Interviewer: What is the target, and where is the site?

Designer: It is the ferric uptake regulation protein from Cupriavidus. The site spans two helices and their connecting loop.

Interviewer: Here is the target sequence: MLMNVAQPSHTPRSRRGTPPASDWLENRNAAVRNDPDALLKELVSRRGLPPTEARLLVLRILRDDTDGHMSAEQLCRALVKQDFATGVSTFKSAIYDLNLAGVLSRVIAPLNSNRAQALYEIADKPWHRHLYCTGCERLIEICDEVIEQRISHQFAVAGLTQANLDFARAGKCLACANAESVHG

And the starting 67-residue minibinder: MRFEGLTPEQREIYRELLRTIREAREFGMSDELARDLLEAFDRSRREGRSRRALRWHIDIAAMFRDR

Computed backbone of the complex, before any changes:
């Protein structure tokens, strides 16, 4: 029985000036032990942004969330509930800057027939797709190399590069579908 | 929240917060976020937080005012 979904066929971005792999891994492990935000700082800095307090705060909220997909409003609610008193007046700008730089990716989830919601996630995974239940609003990640290979092929045929954006495909989970037919 | 329990400075900030929330609600801010902001403002006020800390809630609401 296969336990893993196939990985996307995209070629990872090249890195400049990295030390040999073994030294790099040891240096990263040591940095994480000394600074719990070290990996987040690297994600931000790798994309050319200073790791300001606001940017790290956005990433920390996403990292700590069980689902890891949050709208701008959900991020703000989490921030407000943390009894945060610093002048993080640039929180919305931080979300926008992180997304524009590619530190965050966006998923468009259809709320209903006329409305959609942008959800953000940290872009530290291979490219993947999303499914969305219109009943309970659960977002499901699918990492299927065959799907990604087929999609990549079609982008290439059309002469397009893929944007760092996904549109979730809508459906209903078994629980929500059963709730609609409870009379049976 | 009662105006009588606020200093003149806190009252000024509170009025601006309410106005900013009203504007943000026109652009789709949820009832839940509006409520959370007002509760957080009141908590910060009761704790004796600075003007900058109290105004922070206005900054959050303003993020949603024009989108």
């Amino acid at each position: 029985m296969l336990m893993n979904v196939a990985q996307p066929s995209h070629t990872p971005r090249s890195r400049r000036g990295t030390p040999p792999a073994s030294d790099w891994l040891e240096n990263r492990n040591a940095a994480v032990r000394n600074d719990p935000d070290a990996l987040l700082k690297e994600l931000v800095s790798r994309r050319g942004l200073p790791p300001t307090e606001a940017r790290l705060l956005v990433l920390r909220i996403l990292r700590d969330d069980t689902d890891g997909h949050m709208s701008a409003e959900q991020l703000c609610r989490a921030l407000v509930k943390q009894d945060f008193a610093t002048g993080v007046s640039t929180f919305k700008s931080a979300i926008y800057d992180l997304n524009l730089a590619g530190v965050l990716s966006r998923v468009i989830a259809p709320l209903n027939s006329n409305r959609a919601q942008a959800l953000y996630e940290i872009a530290d995974k291979p490219w993947h797709r999303h499914l969305y239940c219109t009943g309970c609003e659960r977002l499901i990640e699918i990492c299927d190399e065959v799907i990604e290979q087929r999609i990549s092929h079609q982008f290439a045929v059309a002469g397009l590069t893929q944007a760092n954006l996904d549109f979730a495909r809508a459906g209903k989970c078994l629980a929500c579908a059963n709730a609609e037919s409870v009379h049976g | 929240m009662r105006f009588e329990g606020l200093t003149p400075e806190q009252r000024e900030i509170y009025r601006e917060l309410l106005r900013t929330i009203r504007e943000a609600r026109e652009f789709g801010m949820s009832d839940e976020l509006a409520r959370d902001l007002l509760e957080a403002f009141d908590r910060s006020r009761r704790e004796g937080r600075s003007r900058r800390a109290l105004r922070w809630h206005i900054d959050i609401a303003a993020m949603f005012r024009d989108r």

Designer: All the structures and outcomes we discuss are computed, with no experimental check.

Interviewer: The binder's Leu33 rests against target Glu73 and Arg77. Is L33Q worth it?

Designer: Probably not; binding is predicted to fall. No reliable pose emerges, perhaps because a polar amide suits this packing position poorly.

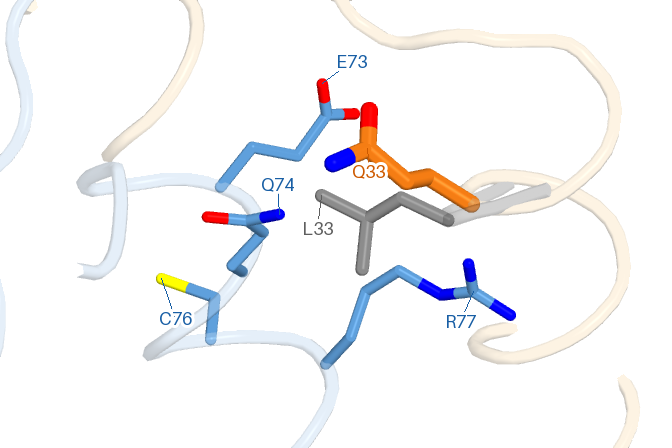
L33Q (old side chain gray, new orange) is overlaid on the earlier pose beside target Glu73 and Arg77 (blue). Here and below, any dashes link polar atoms that lie close in one sampled model; a bond that most other predictions lack is treated as absent in the text.

Interviewer: How does L33D, replacing that same leucine, stack up against the working design?

Designer: Behind it in predicted binding, again without a dependable pose. Aspartate loses nonpolar surface and may repel target Glu73.

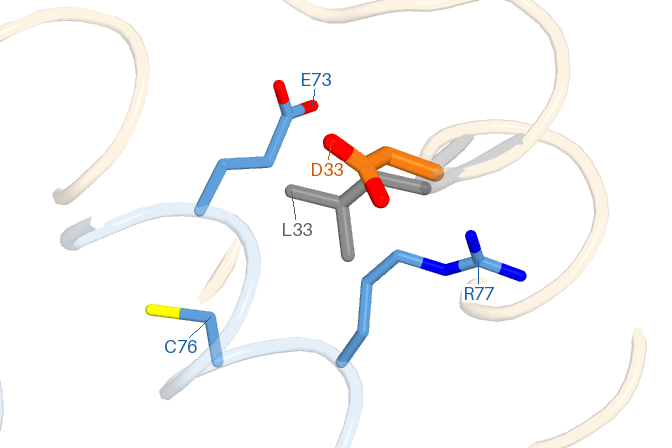
L33D is overlaid on the earlier pose near target Glu73 and Arg77.

Interviewer: Binder Ser30 hydrogen-bonds to target Glu73, Trp56 covers the target's Leu79 to Val88 stretch, and Phe64 meets its Ala72, Glu73 and Cys76. What's the verdict on S30H/W56V/F64W?

Designer: Unfavourable, with weaker binding predicted and the pose uncertain. Losing tryptophan's broad contact could matter, but the substitutions can't be separated.

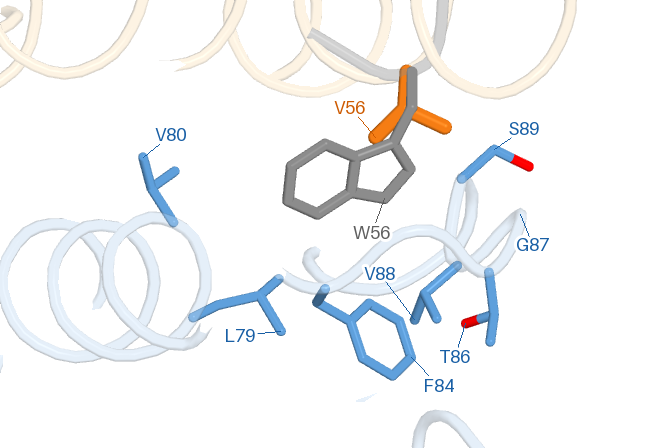
W56V is overlaid on the earlier pose near target Leu79, Val80, Phe84 and Val88.

Interviewer: I need something at least as good as the working design. Does F64L, replacing that phenylalanine alone, clear the bar?

Designer: Yes, and it is predicted to surpass it by far, so we keep it. Leu64 lies against target Glu73 and Cys76, and binder Ile60 reaches target Val80, though a salt bridge to target Asp83 goes. The smaller side chain may let the helix seat better.

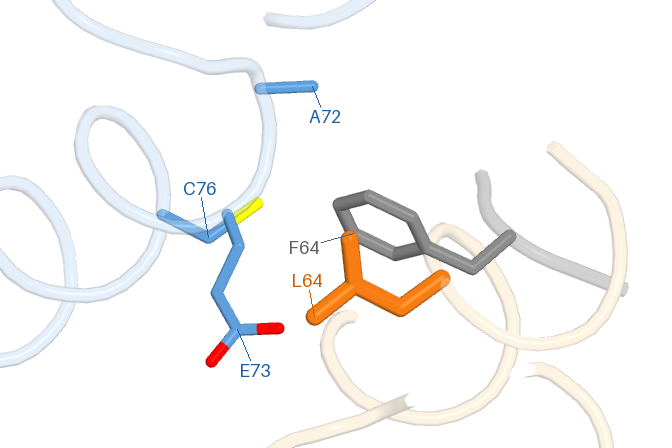
F64L appears with target Ala72, Glu73 and Cys76.

Interviewer: Binder Met63 contacts target Cys76, Val88 and Lys92. Summarise the consequence of M63W.

Designer: Enhanced predicted binding, and it joins the working design. Tryptophan retains target Cys76 and Lys92 and extends to Phe91 and Ile95, probably burying more hydrophobic surface.

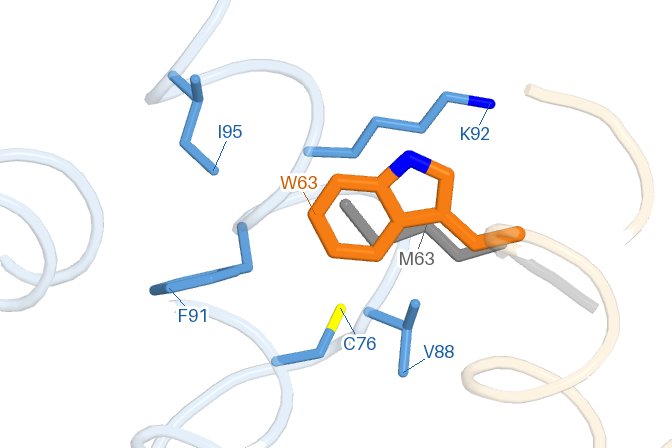
M63W appears with target Cys76, Phe91, Lys92 and Ile95.

Interviewer: Back to binder Leu33, against target Glu73 and Arg77. Is L33F worthwhile?

Designer: Not for binding; little change is expected, so leucine stays. The ring adds target Cys76 and Val80, but binder Ile60 loses Cys76, possibly offsetting that.

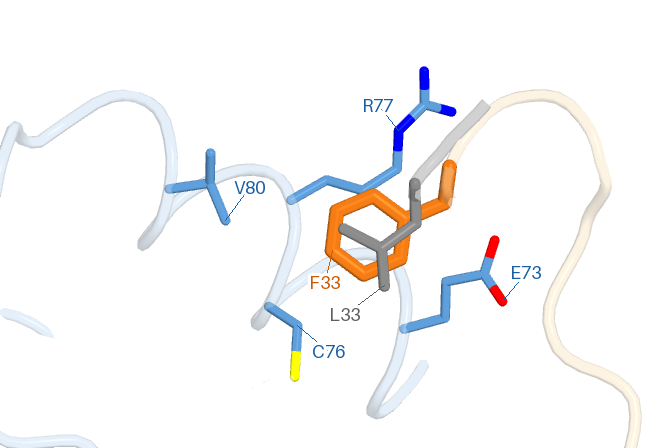
L33F appears with target Glu73, Cys76, Arg77 and Val80.

Interviewer: Binder Glu32 leans on target Arg77. How does E32D compare?

Designer: Roughly level in the prediction, and it isn't adopted. Aspartate forms a salt bridge with Arg77, which may add little because binder Asp36 already supplies one.

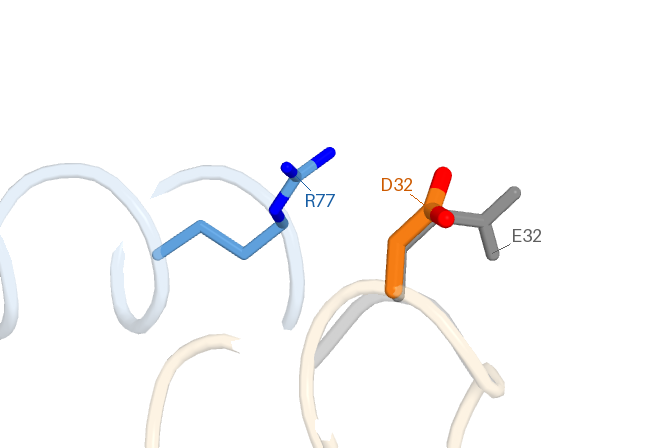
E32D appears with target Arg77.

Interviewer: Binder Glu32 and Asp36 meet target Arg77, while Arg49 pairs with target Asp83 and touches Phe84. Your verdict on E32T/D36I/R49V?

Designer: Unfavourable: predicted binding weakens. Ile36 contacts target Arg77 and Val80, Thr32 only grazes Arg77, and Val49 has no lasting contact. Losing both salt bridges is a plausible cause.

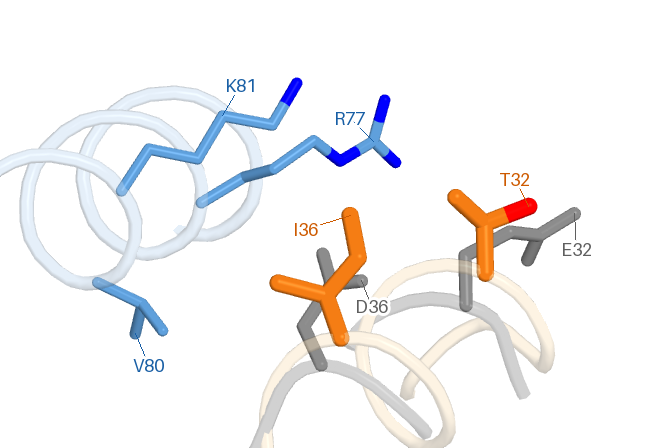
D36I and E32T appear with target Arg77, Val80 and Lys81.

Interviewer: Binder Asp36 and Arg49 make those bridges, and Leu37 skims target Val80. Does D36I/L37V/R49V at least match the working design?

Designer: No, it is predicted to fall far short. The binder adopts another pose, with Ile36 on target Ala38 and Leu39. The lost charge pairs may have helped locate it, though Leu37 changes too.

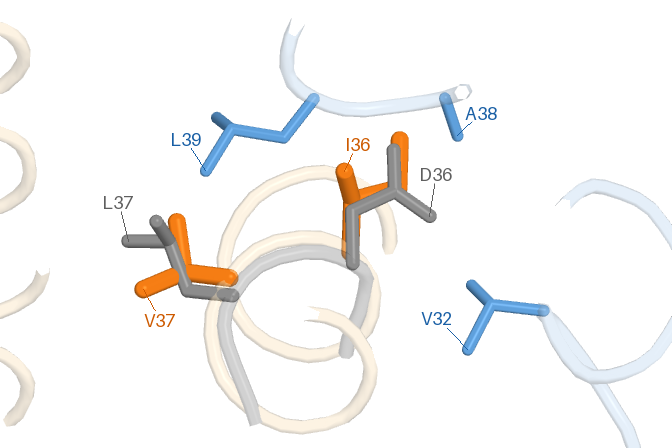
D36I and L37V appear near target Ala38 and Leu39, with the old binder overlaid on the new pose.

Interviewer: Binder Leu33 touches target Glu73 and Arg77, Arg49 meets Asp83 and Phe84, and Leu64 meets Glu73 and Cys76. Sum up L33I/R49F/L64G.

Designer: Greatly reduced predicted binding, with no credible pose. Glycine removes packing and can loosen a helix, and phenylalanine cannot form a salt bridge, but no single cause is isolated.

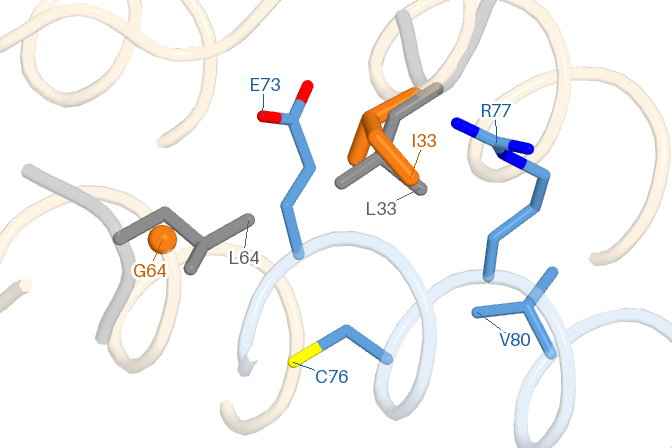
L33I and L64G appear with target Glu73, Cys76, Arg77 and Val80.

Interviewer: Binder Ala40 just brushes target Val80. Is A40I worth a try?

Designer: Probably not; predicted binding drops steeply and the pose becomes unreliable. There may be no room for a branched side chain.

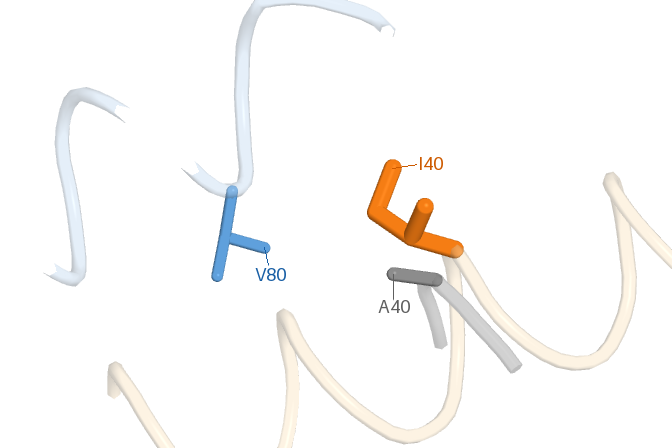
A40I appears with target Val80.

Interviewer: Binder Ile60 sits on target Cys76 and Val88. Where does I60W stand against the working design?

Designer: Far behind in predicted binding, with no convincing pose. Tryptophan is probably too bulky for the middle of this interface.

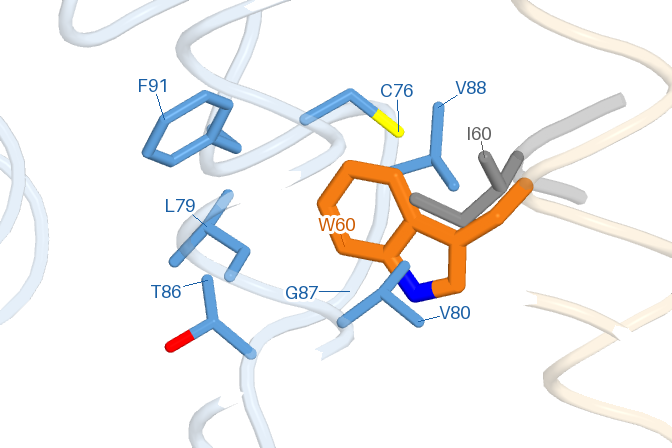
I60W appears with target Cys76, Leu79, Val80 and Val88.

Interviewer: Binder Arg67 forms a salt bridge with target Glu73. What's the verdict on R67L?

Designer: Unfavourable, with weaker modelled binding. Leucine settles on target Ala72, which apparently doesn't repay the lost charge pair.

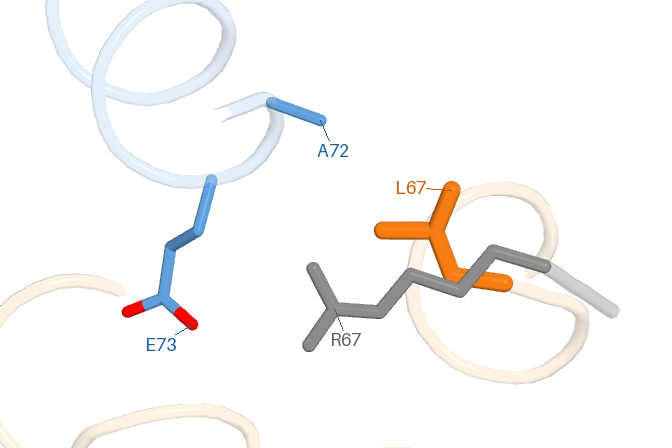
R67L appears with target Ala72 and Glu73.

Interviewer: Binder Leu64 lies on target Glu73 and Cys76. Does L64R meet the bar?

Designer: No, it misses widely in the prediction. The pose shifts, Arg64 makes a backbone hydrogen bond with target Ser89, and binder Ser30 and Arg49 lose a hydrogen bond and a salt bridge. A long, charged side chain seems ill suited to this snug spot.

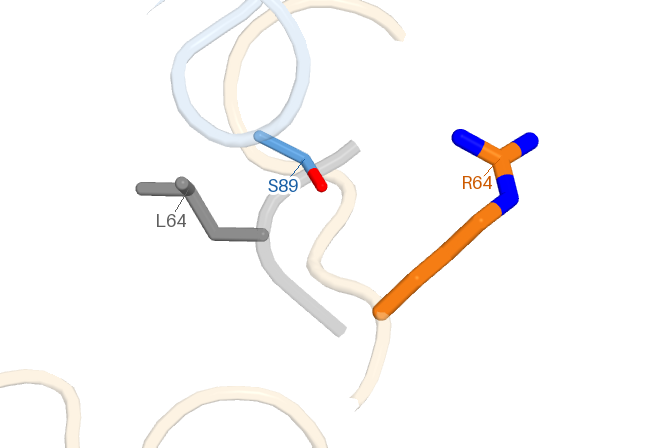
L64R appears near target Ser89, with the old binder overlaid on the new pose.

Interviewer: Binder Met29, in a loop, hardly contacts target Glu73. Summarise the effect of M29Q.

Designer: Sharply reduced predicted binding. Glutamine's contact is equally faint, so it doesn't explain the drop. Binder Ala53 and Trp56 lose target Phe84, suggesting an indirect effect, perhaps through the fold.

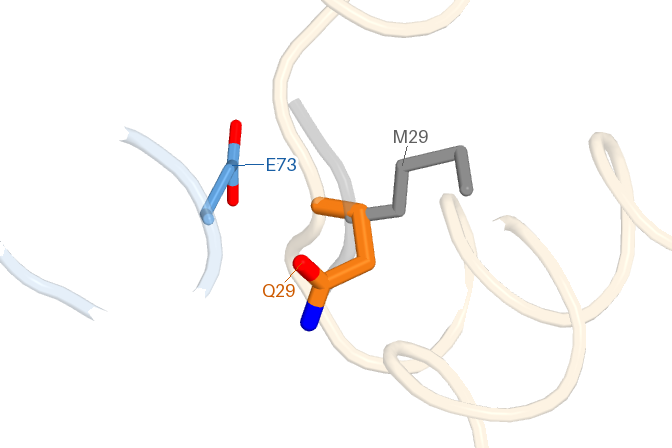
M29Q appears with target Glu73.

Interviewer: Returning to binder Ile60, on target Cys76 and Val88, is I60V worth it?

Designer: Probably not; weaker binding is expected. Valine touches the same residues but, one carbon smaller, presumably fills the space less well.

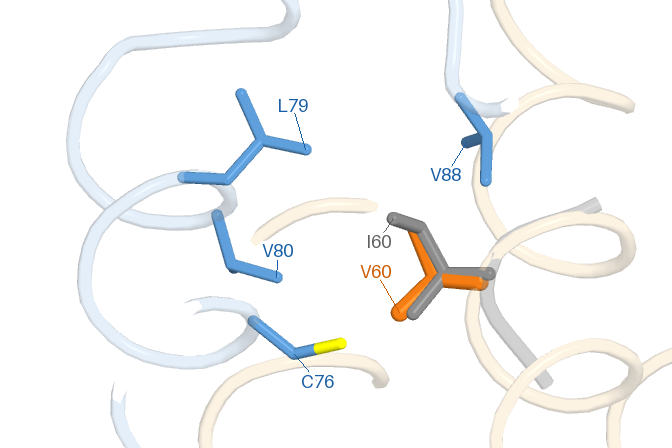
I60V appears with target Cys76, Leu79, Val80 and Val88.

Interviewer: Binder Leu33 contacts target Glu73 and Arg77, Asp36 pairs with Arg77, and His57 touches Phe84. How does L33F/D36E/H57F stack up?

Designer: Ahead in predicted binding, and it becomes the working design. Phe33 adds target Cys76 and Val80, Glu36 lies along Arg77 while keeping the bridge, and Phe57 meets Phe84. L33F alone was neutral earlier, so the gain probably involves the other substitutions or their combination.

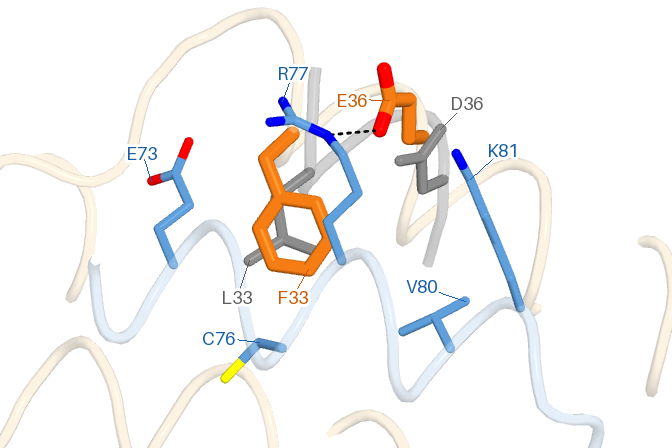
L33F and D36E appear with target Glu73, Cys76, Arg77 and Val80.

Interviewer: Binder Trp63 covers target Cys76, Phe91, Lys92 and Ile95. Your verdict on W63N?

Designer: Very unfavourable for predicted binding, with no trustworthy pose. Small, polar asparagine probably cannot cover that largely hydrophobic patch.

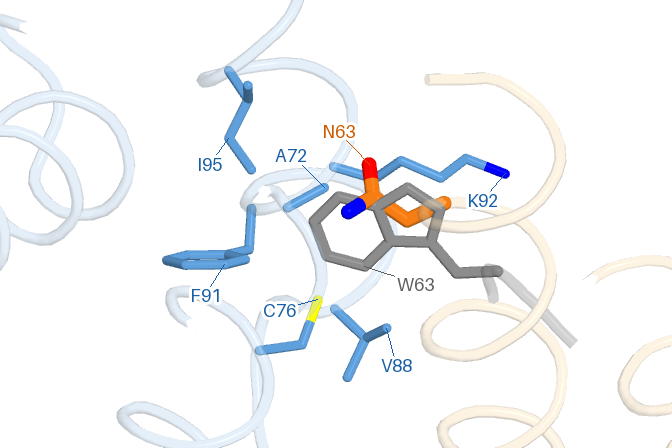
W63N appears with target Cys76, Phe91, Lys92 and Ile95.

Interviewer: Which design is best overall?

Designer: The one carrying L33F/D36E/H57F/M63W/F64L, predicted to bind far better than the start, with a confidently modelled interface.

Its sequence is: MRFEGLTPEQREIYRELLRTIREAREFGMSDEFARELLEAFDRSRREGRSRRALRWFIDIAAWLRDR

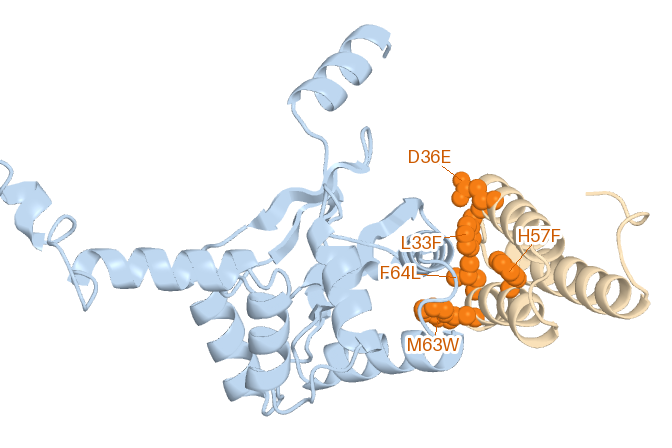
The final complex shows the target in pale blue, the binder in pale orange and the changed side chains as orange spheres.

Interviewer: So what does this target want from a binder?

Designer: The predictions favor well-fitted hydrophobic side chains around target Cys76: leucine or phenylalanine at binder position 33, isoleucine at 60, leucine at 64, and tryptophan at 63 reaching target Phe91 and Ile95. Binder Trp56 covers target Leu79, Val80, Phe84 and Val88, with Phe57 also on Phe84, though neither is tested alone.

Around that core, the favored design has binder Ser30 hydrogen-bonding to target Glu73, an acid at 36 for target Arg77, and Arg49 for target Asp83. Binder Met29 and Arg67 look worth keeping, although Arg67 ends up near the like charge of target Arg115.

The predictions argue against polar replacements at binder positions 29, 33, 63 and 64, extra bulk at 40, resizing 60, and trading salt bridges for hydrophobic side chains.